Substitutions in a nanobody designed against RNA polymerase subunit Rpo11

The target is DNA-directed RNA polymerase subunit Rpo11 from a Thermoprotei archaeon.

Target sequence: MKIRILERNERSMKFEVIGEGHTFCNLLRDFLIRNPDVEFAAYRIDHPLVSNPIFYLRTKESKPEDALKKAAEEIIKALEVFKSNFMKILKQSE

Starting nanobody, numbered sequentially along the chain: QVQLQESGGGLVQAGGSLRLSCAASGSISTIDFMGWYRQAPGKQREFVAISDDGGGQYAGSVKGRFTISRDNAKNTVYLQMNSLEPEDTAVYYCNVITSDGEYWGQGTQVTVSA

Predicted complex (target, then binder):
């Protein structure tokens, strides 16, 4: 996965997510919109087999970069919770 | 440049429905996103909905009552507004995000009477 910034303003950012598709983009969008400072987050993929997703993020007060970092941190936390619960279940079955 | 034509506003009784349309013309091959905002008298403009490839996003106050859809062949976005309430009374603005900028419609008045 590579990220290419197409536009950046004080309260908005447009970027490509190279090498990803709907799975990652839906995950990222869903975590972004949980943040009350995110006005909206949207993505599109013109041609899923040949086009990179284009992502657009608009914030109310914070910088878009900070909202994006926070969303990434929350994804990591969610995956850590999953791993912990899965490891607990495996130990119970020993 | 992108030009926007909004239609479908009007007067409706509470509980009624309206369908807004916004057609984009000009350099339309670069349209990334289309959506809707609204502004009630004496209030700030607020987000209503945006169409994307993840099924769209809605403001909490309209979720479940409003449905956004997009016809890419016509470069047109629609807002189906059901179960309208007097609090939905506002000027509704089309918002279009393209590769070269962001564009706003002139607005269409929606008035919901008790």
């Amino acid at each position: 996965m590579k990220i290419r910034i197409l536009e950046r303003n004080e309260r908005s950012m447009k970027f490509e997510v190279i090498g990803e598709g709907h799975t990652f983009c839906n995950l990222l969008r869903d975590f972004l919109i949980r943040n009350p400072d995110v006005e909206f987050a949207a993505y599109r993929i013109d041609h899923p087999l040949v086009s990179n997703p284009i992502f657009y993020l608009r914030t109310k007060e914070s910088k878009p970069e900070d909202a994006l970092k926070k969303a990434a941190e929350e994804i990591i936390k969610a995956l850590e919770v999953f791993k912990s619960n899965f490891m607990k279940i495996l130990k119970q079955s020993e | 440049q992108v030009q926007l034509q909004e239609s479908g506003g009007g007067l409706v009784q509470a509980g009624g429905s309206l369908r807004l349309s916004c057609a984009a013309s000009g350099s339309i091959s670069t349209i990334d996103f289309m959506g809707w905002y609204r502004q009630a008298p004496g209030k700030q403009r607020e987000f209503v909905a945006i169409s994307d490839d993840g099924g769209g996003q809605y403001a909490g106050s309209v979720k479940g009552r409003f449905t956004i859809s997009r016809d890419n062949a016509k470069n047109t976005v629609y807002l189906q507004m059901n179960s309208l309430e007097p609090e939905d009374t506002a000027v509704y603005y089309c918002n279009v995000i393209t590769s070269d900028g962001e564009y706003w419609g002139q607005g269409t008045q929606v008035t919901v009477s008790a």

All structures here are computed, and every effect on binding is a prediction drawn from them rather than a measurement.

The first design makes the binder substitutions D32T+F33L+G56K. In CDR1, D32 forms salt bridges with target K14 and R44, and F33 lies against target A42, Y43, R44 and Y56. G56, in CDR2, only grazes target R29. According to the structural model, the combination greatly decreases binding. No reliable pose emerges, so the cause is uncertain, but losing an acid while adding a lysine may suit this basic surface poorly. The starting sequence remains the parent, the best design so far.

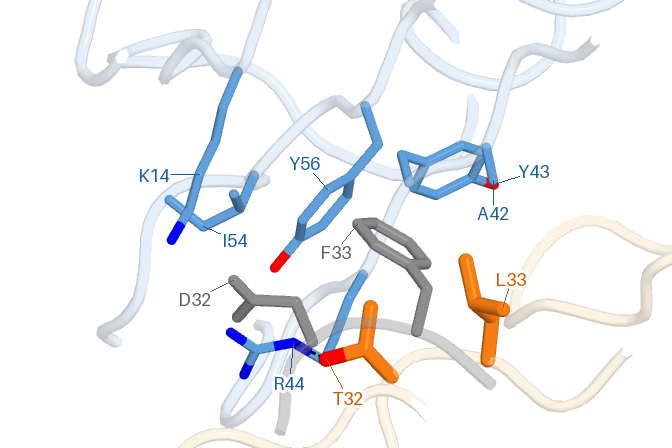
F33L and D32T near target K14, A42, Y43, R44 and Y56, with old side chains in gray, new ones in orange and target residues in blue. The close-ups each come from a single predicted structure, whose polar contacts are dashed; the text follows the consensus of the predictions, so the two can differ.

I50Y+D52K+S99L alters CDR2 and CDR3. Binder I50 packs against target F40 and A42, while D52 pairs with target R29, touches A42 and hydrogen-bonds to the Y43 backbone. Binder S99 makes only marginal contact. Modelled with the target, this variant appears to be a much weaker binder. The pose shifts, with Y50 reaching target R58 and L99 meeting target R44 and D46, but K52 finds no stable partner and binder D53 loses its backbone bond to target Y43. A lysine facing R29 probably repels it, and the larger tyrosine may help displace the loop.

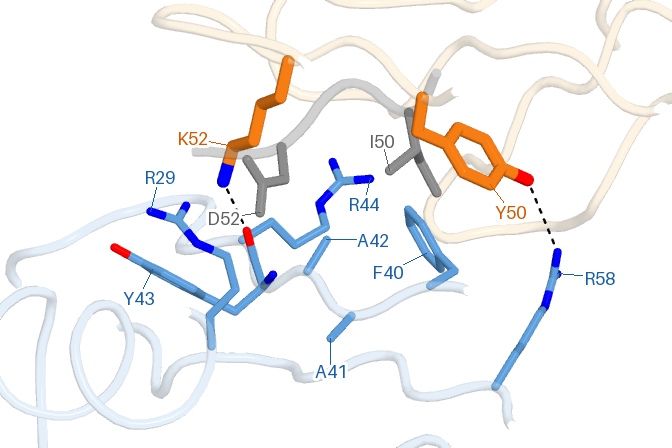
D52K and I50Y near target R29, F40, A42, Y43 and R58.

D52F+D53E+I97L again replaces the binder's partner for target R29. The neighbouring D53 bonds backbone to backbone with target Y43, packs against Y43 and R44, and hydrogen-bonds to the I45 backbone. I97, in CDR3, rests on target F40 and Y56. For this variant, the interface is predicted to bind worse. L97 keeps both aromatic contacts, but F52 hardly meets the target and E53 has no lasting contact. Since glutamate retains the charge, the likely problem is that longer side chains fit poorly where CDR2 meets the target backbone.

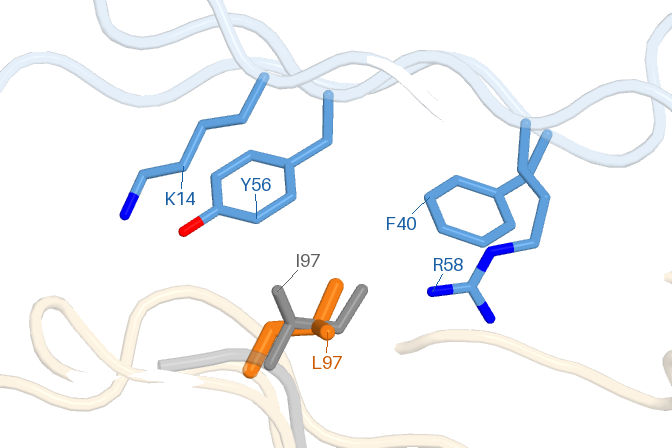
I97L beside target F40 and Y56.

In Q57N+I97L, the same leucine accompanies a shorter amide in CDR2, where Q57 touches target I33 and F40 and hydrogen-bonds to the A41 backbone. The model indicates that the pair increases binding. Both new residues keep their predecessors' contacts, and binder D52 now also packs against target Y43. A closer fit around target F40 is possible, although the contacts do little to explain the gain. This design becomes the parent.

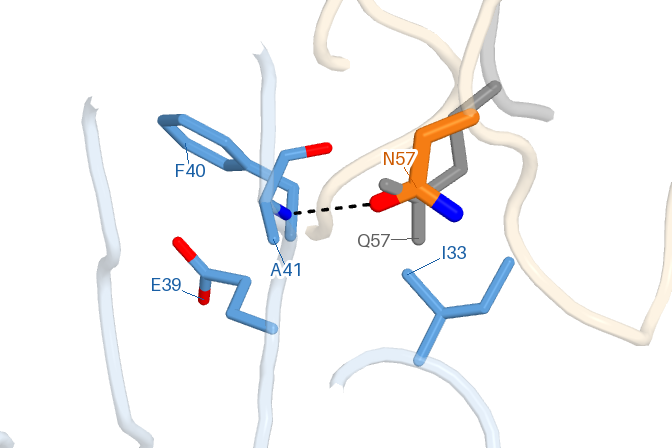
Q57N beside target I33, F40 and A41.

F33Y+D52Q+D53N adds a hydroxyl to the binder ring lying on target A42 and Y56, and neutralizes the two CDR2 aspartates that hold target R29 and the backbone at Y43 and I45. In the modelled complex, the variant is seemingly a far weaker binder. It has no dependable pose. The longer residues at 33 and 52 may crowd target A42, and the loss of two acids may add to the cost.

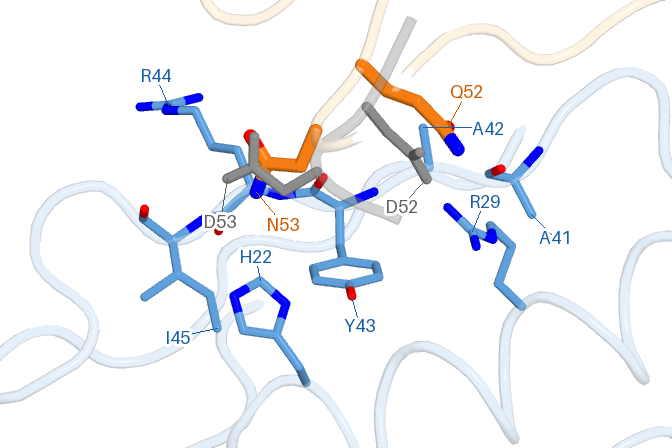
D53N and D52Q near target R29, A42, Y43, R44 and I45.

I31E+F33W+E102W replaces binder I31, which just brushes target R44, the F33 ring over target A42, and E102, which forms a salt bridge from CDR3 to target R58. The resulting interface is expected to bind much worse. The model cannot place this nanobody with confidence. One tryptophan may be too large for position 33 and the other removes a charge pair, but their effects cannot be separated.

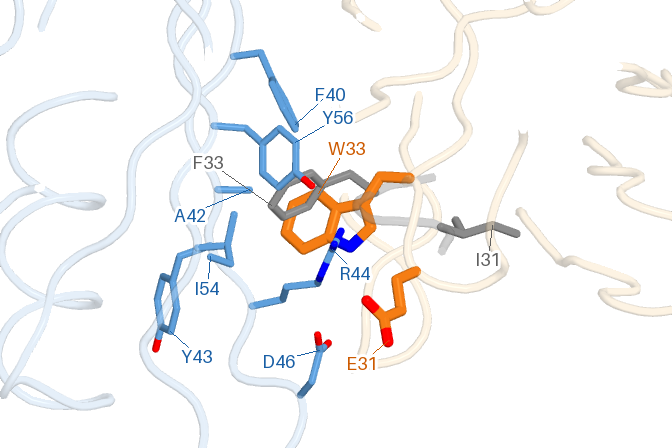
F33W and I31E near target A42, Y43, R44, D46 and Y56.

D32W+I50W+G54M enlarges the binder's partner for target K14 and R44, the isoleucine on target F40 and A42, and a CDR2 glycine that skims target N26, R29 and Y43. By prediction, these substitutions sharply decrease binding. No convincing pose is found, plausibly because the added bulk keeps the two surfaces apart.

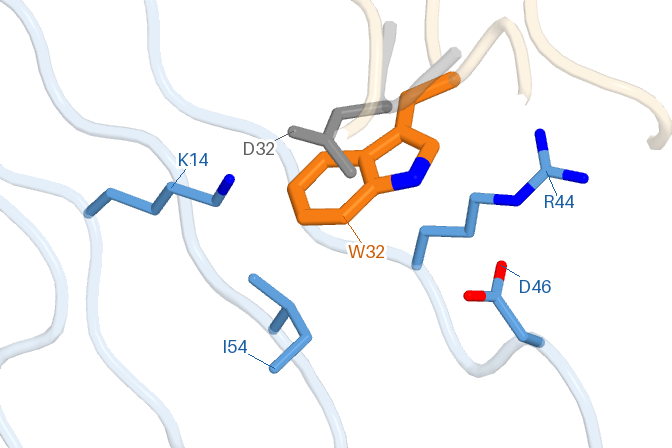
D32W near target K14, R44 and D46.

D32A+N95H removes the binder carboxylate that pairs with target K14 and R44, and changes a CDR3 residue in faint contact with target R58. Modelled in complex, the variant seems about the same as a binder. A32 forms a backbone hydrogen bond to target R44, and H95 has no persistent contact. The D32 salt bridges thus appear dispensable, perhaps because exposed charges are nearly as well satisfied by water. The parent is retained.

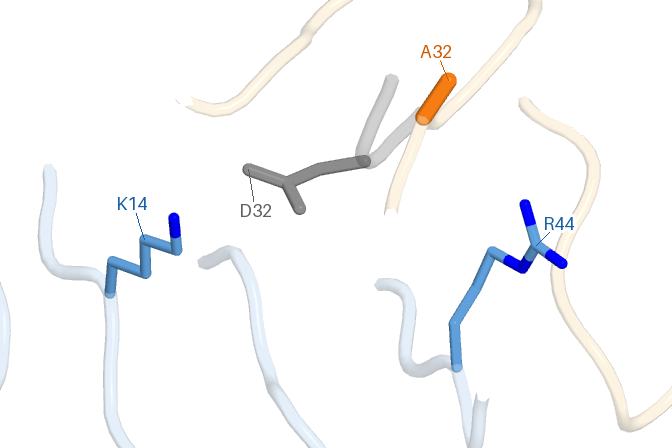
D32A beside target K14 and R44.

F33L+I50P+G54W changes binder F33 and I50, which both rest on target A42, along with the glycine near target N26, R29 and Y43. The computed interface binds far worse. No pose is well defined. Proline may distort the strand leading into CDR2, and tryptophan may not fit at 54, so the result says little about L33 itself.

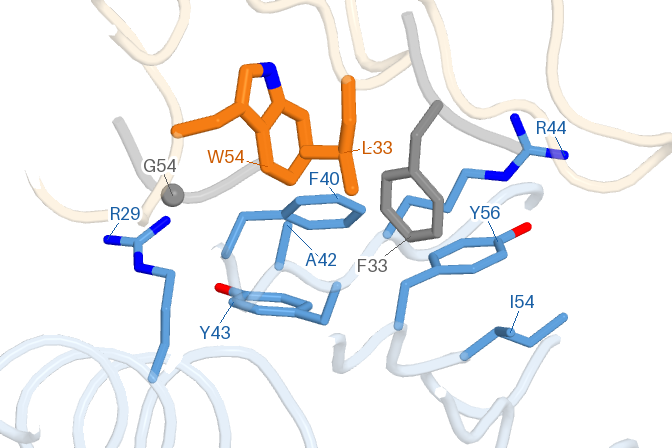
F33L and G54W near target R29, A42, Y43, R44 and Y56.

G55P+T98G replaces a CDR2 glycine at the edge of target R29 and a CDR3 threonine that has no consistent contact in the parent. According to the model, the two substitutions increase binding. P55 packs against target R29, while G98 only grazes target K14. Binder G56 gains a backbone hydrogen bond to target R29, and D53 gains another to target Y43. Proline probably stiffens the turn in a useful shape, though its effect is not separated from that of T98G. Both are carried forward in the new parent.

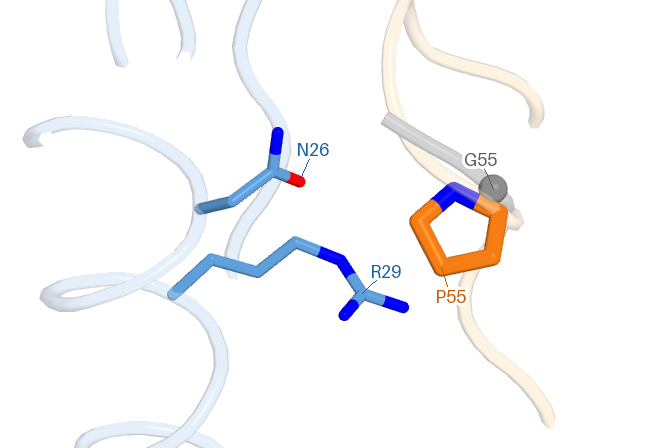
G55P beside target N26 and R29.

D32Q+G56D moves a negative charge from CDR1 to CDR2. Binder D32 pairs with target K14 and bonds through its backbone to target R44, and the G56 backbone bonds to target R29. In the model, this variant is seemingly a weaker binder. Both backbone bonds persist and Q32 still hydrogen-bonds to K14, but framework Y37 loses its packing on target E39 and binder D53 loses its extra bond to target Y43. Given that D32A+N95H is tolerated, the lost salt bridge is an incomplete explanation, and the cause remains unclear.

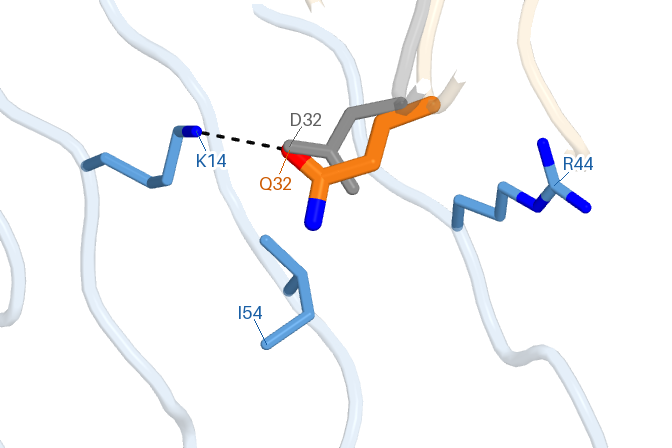
D32Q beside target K14 and R44.

D53T+G54Y alters the binder aspartate fastened to target Y43, R44 and I45, and the adjacent glycine that lightly touches target N26 and Y43. For this variant, the modelled interface binds much worse. T53 keeps only a hydrogen bond to the Y43 backbone, Y54 makes merely glancing contacts, and binder G56 releases target R29. A branched residue followed by a large ring probably deforms the turn.

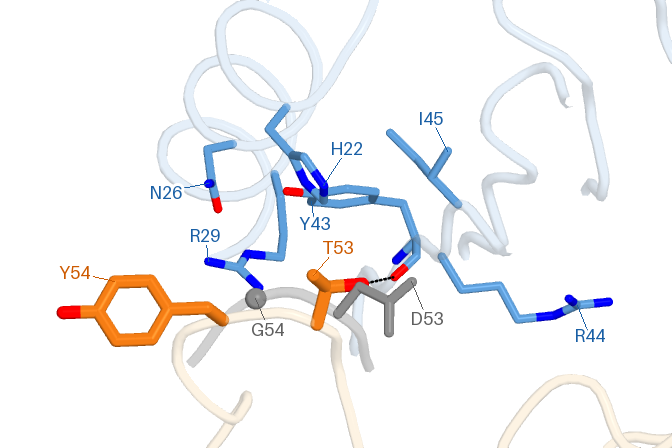
D53T and G54Y near target N26, R29, Y43, R44 and I45.

D53K+G54V changes the same two binder residues alongside target Y43. The structural model suggests that the pair decreases binding. V54 packs against target R29, but K53 gives up the aspartate's contacts and brings a positive charge close to target R44. Binder D52 and G56 also lose their hydrogen bonds to target Y43 and R29, respectively. Repulsion and an altered turn are both plausible causes.

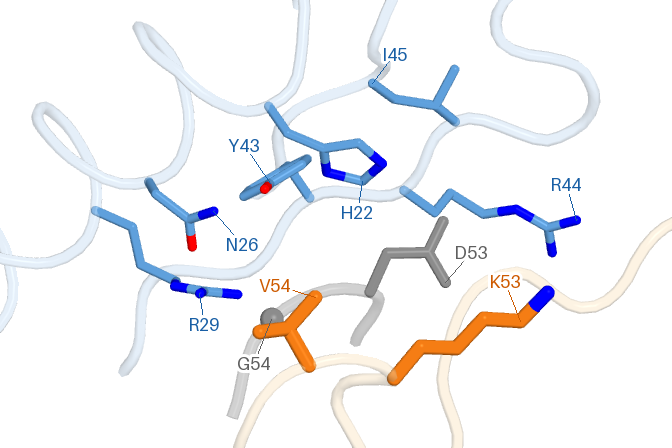
D53K and G54V near target R29, Y43, R44 and I45.

F33L+D52S+G56D shrinks the binder ring on target A42, Y43, R44 and Y56, removes the salt bridge from D52 to target R29, and adds an acid at the glycine whose backbone bonds to R29. Modelled with the target, the variant appears to be a stronger binder. L33 retains target A42 and Y56, S52 retains A42 and the bond to the Y43 backbone, and D56 keeps the backbone bond to R29. Binder D32 leaves target K14 to pack and hydrogen-bond with target Y56, despite lying near the like-charged target D46. Smaller side chains may seat better over A42, with D56 preserving negative charge near R29. F33L and G56D also occur in designs predicted to be weaker, so the gain can be assigned only to the combination, which becomes the parent.

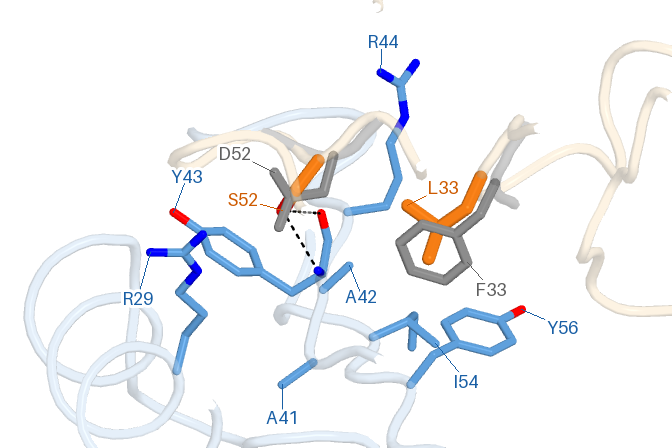
F33L and D52S near target R29, A42, Y43, R44 and Y56.

D53S+G98S replaces binder D53, which now adds a salt bridge with target R44 to its contacts along Y43 to I45, and G98, whose backbone bonds to target K14. The interface is predicted to bind essentially no differently. S53 loses the salt bridge but keeps the packing and both bonds to the target backbone, and S98 adds a backbone bond to target Y56. Compact size and hydrogen bonding therefore seem to matter more at 53 than charge. The parent is unchanged.

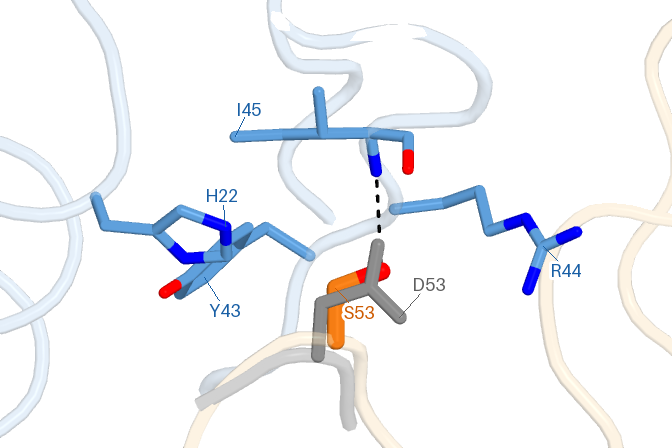
D53S beside target Y43, R44 and I45.

D53N+G54F replaces the same aspartate and binder G54, whose backbone now hydrogen-bonds to target Y43. According to the model, the pair greatly decreases binding. N53 keeps both bonds to the target backbone and touches target H22 and R44, but F54 makes little contact, and binder positions 52 and 54 both lose their bonds to Y43. Because serine at 53 manages without the charge, the phenylalanine is the likelier cause. Glycine may allow a turn that other residues disfavor, although it is never replaced alone.

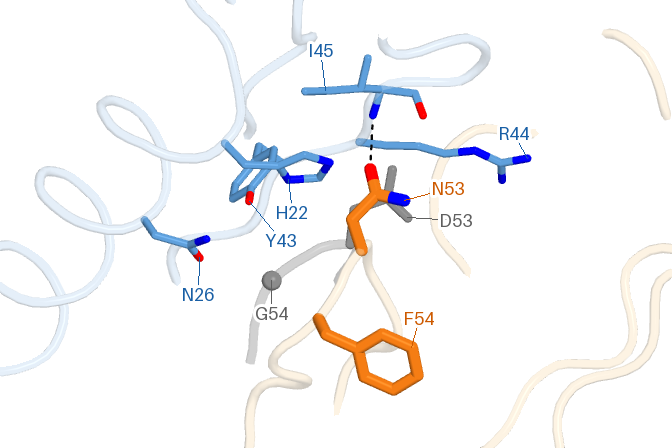
D53N and G54F near target H22, N26, Y43, R44 and I45.

The best design overall carries F33L+D52S+G55P+G56D+Q57N+I97L+T98G. It has a confidently modelled interface and is predicted to bind far better than the starting nanobody.

Final sequence: QVQLQESGGGLVQAGGSLRLSCAASGSISTIDLMGWYRQAPGKQREFVAISSDGPDNYAGSVKGRFTISRDNAKNTVYLQMNSLEPEDTAVYYCNVLGSDGEYWGQGTQVTVSA

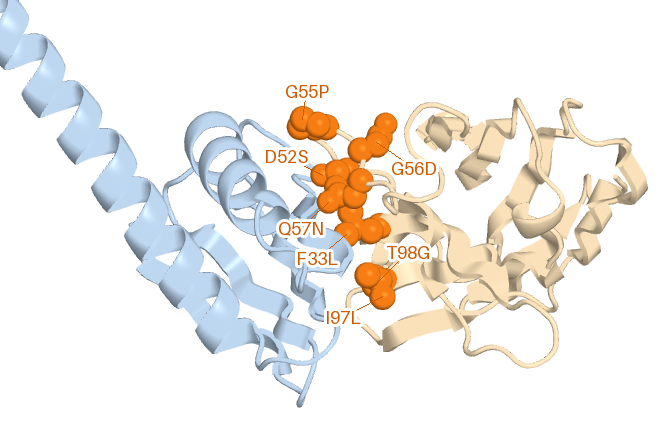
The whole final complex, with the target in pale blue, the binder in pale orange and side chains that differ from the start as orange spheres.

The predictions favor a binder whose CDR2 fits closely against the target backbone from A41 to I45. This calls for small hydrogen-bonding residues, with serine or aspartate at binder positions 52 and 53 and asparagine at 57, together with glycine at 54. Target R29 is well served by P55 and the backbone of binder residue 56. The hydrophobic patch of target F40, A42 and Y56 suits moderate nonpolar side chains, supplied by binder L33, F47, I50 and L97. At its edge, binder Y37 hydrogen-bonds to target E39 and R58, and binder E102 pairs with R58, whereas the salt bridges from binder positions 32, 52 and 53 each appear expendable in a suitable context. The predictions disfavor designs with lysine near target R29 or R44, rings larger than phenylalanine at 33, aromatics or proline at 50, long or branched side chains at 52 and 53, or any tested replacement for G54, although each is seen only alongside other substitutions.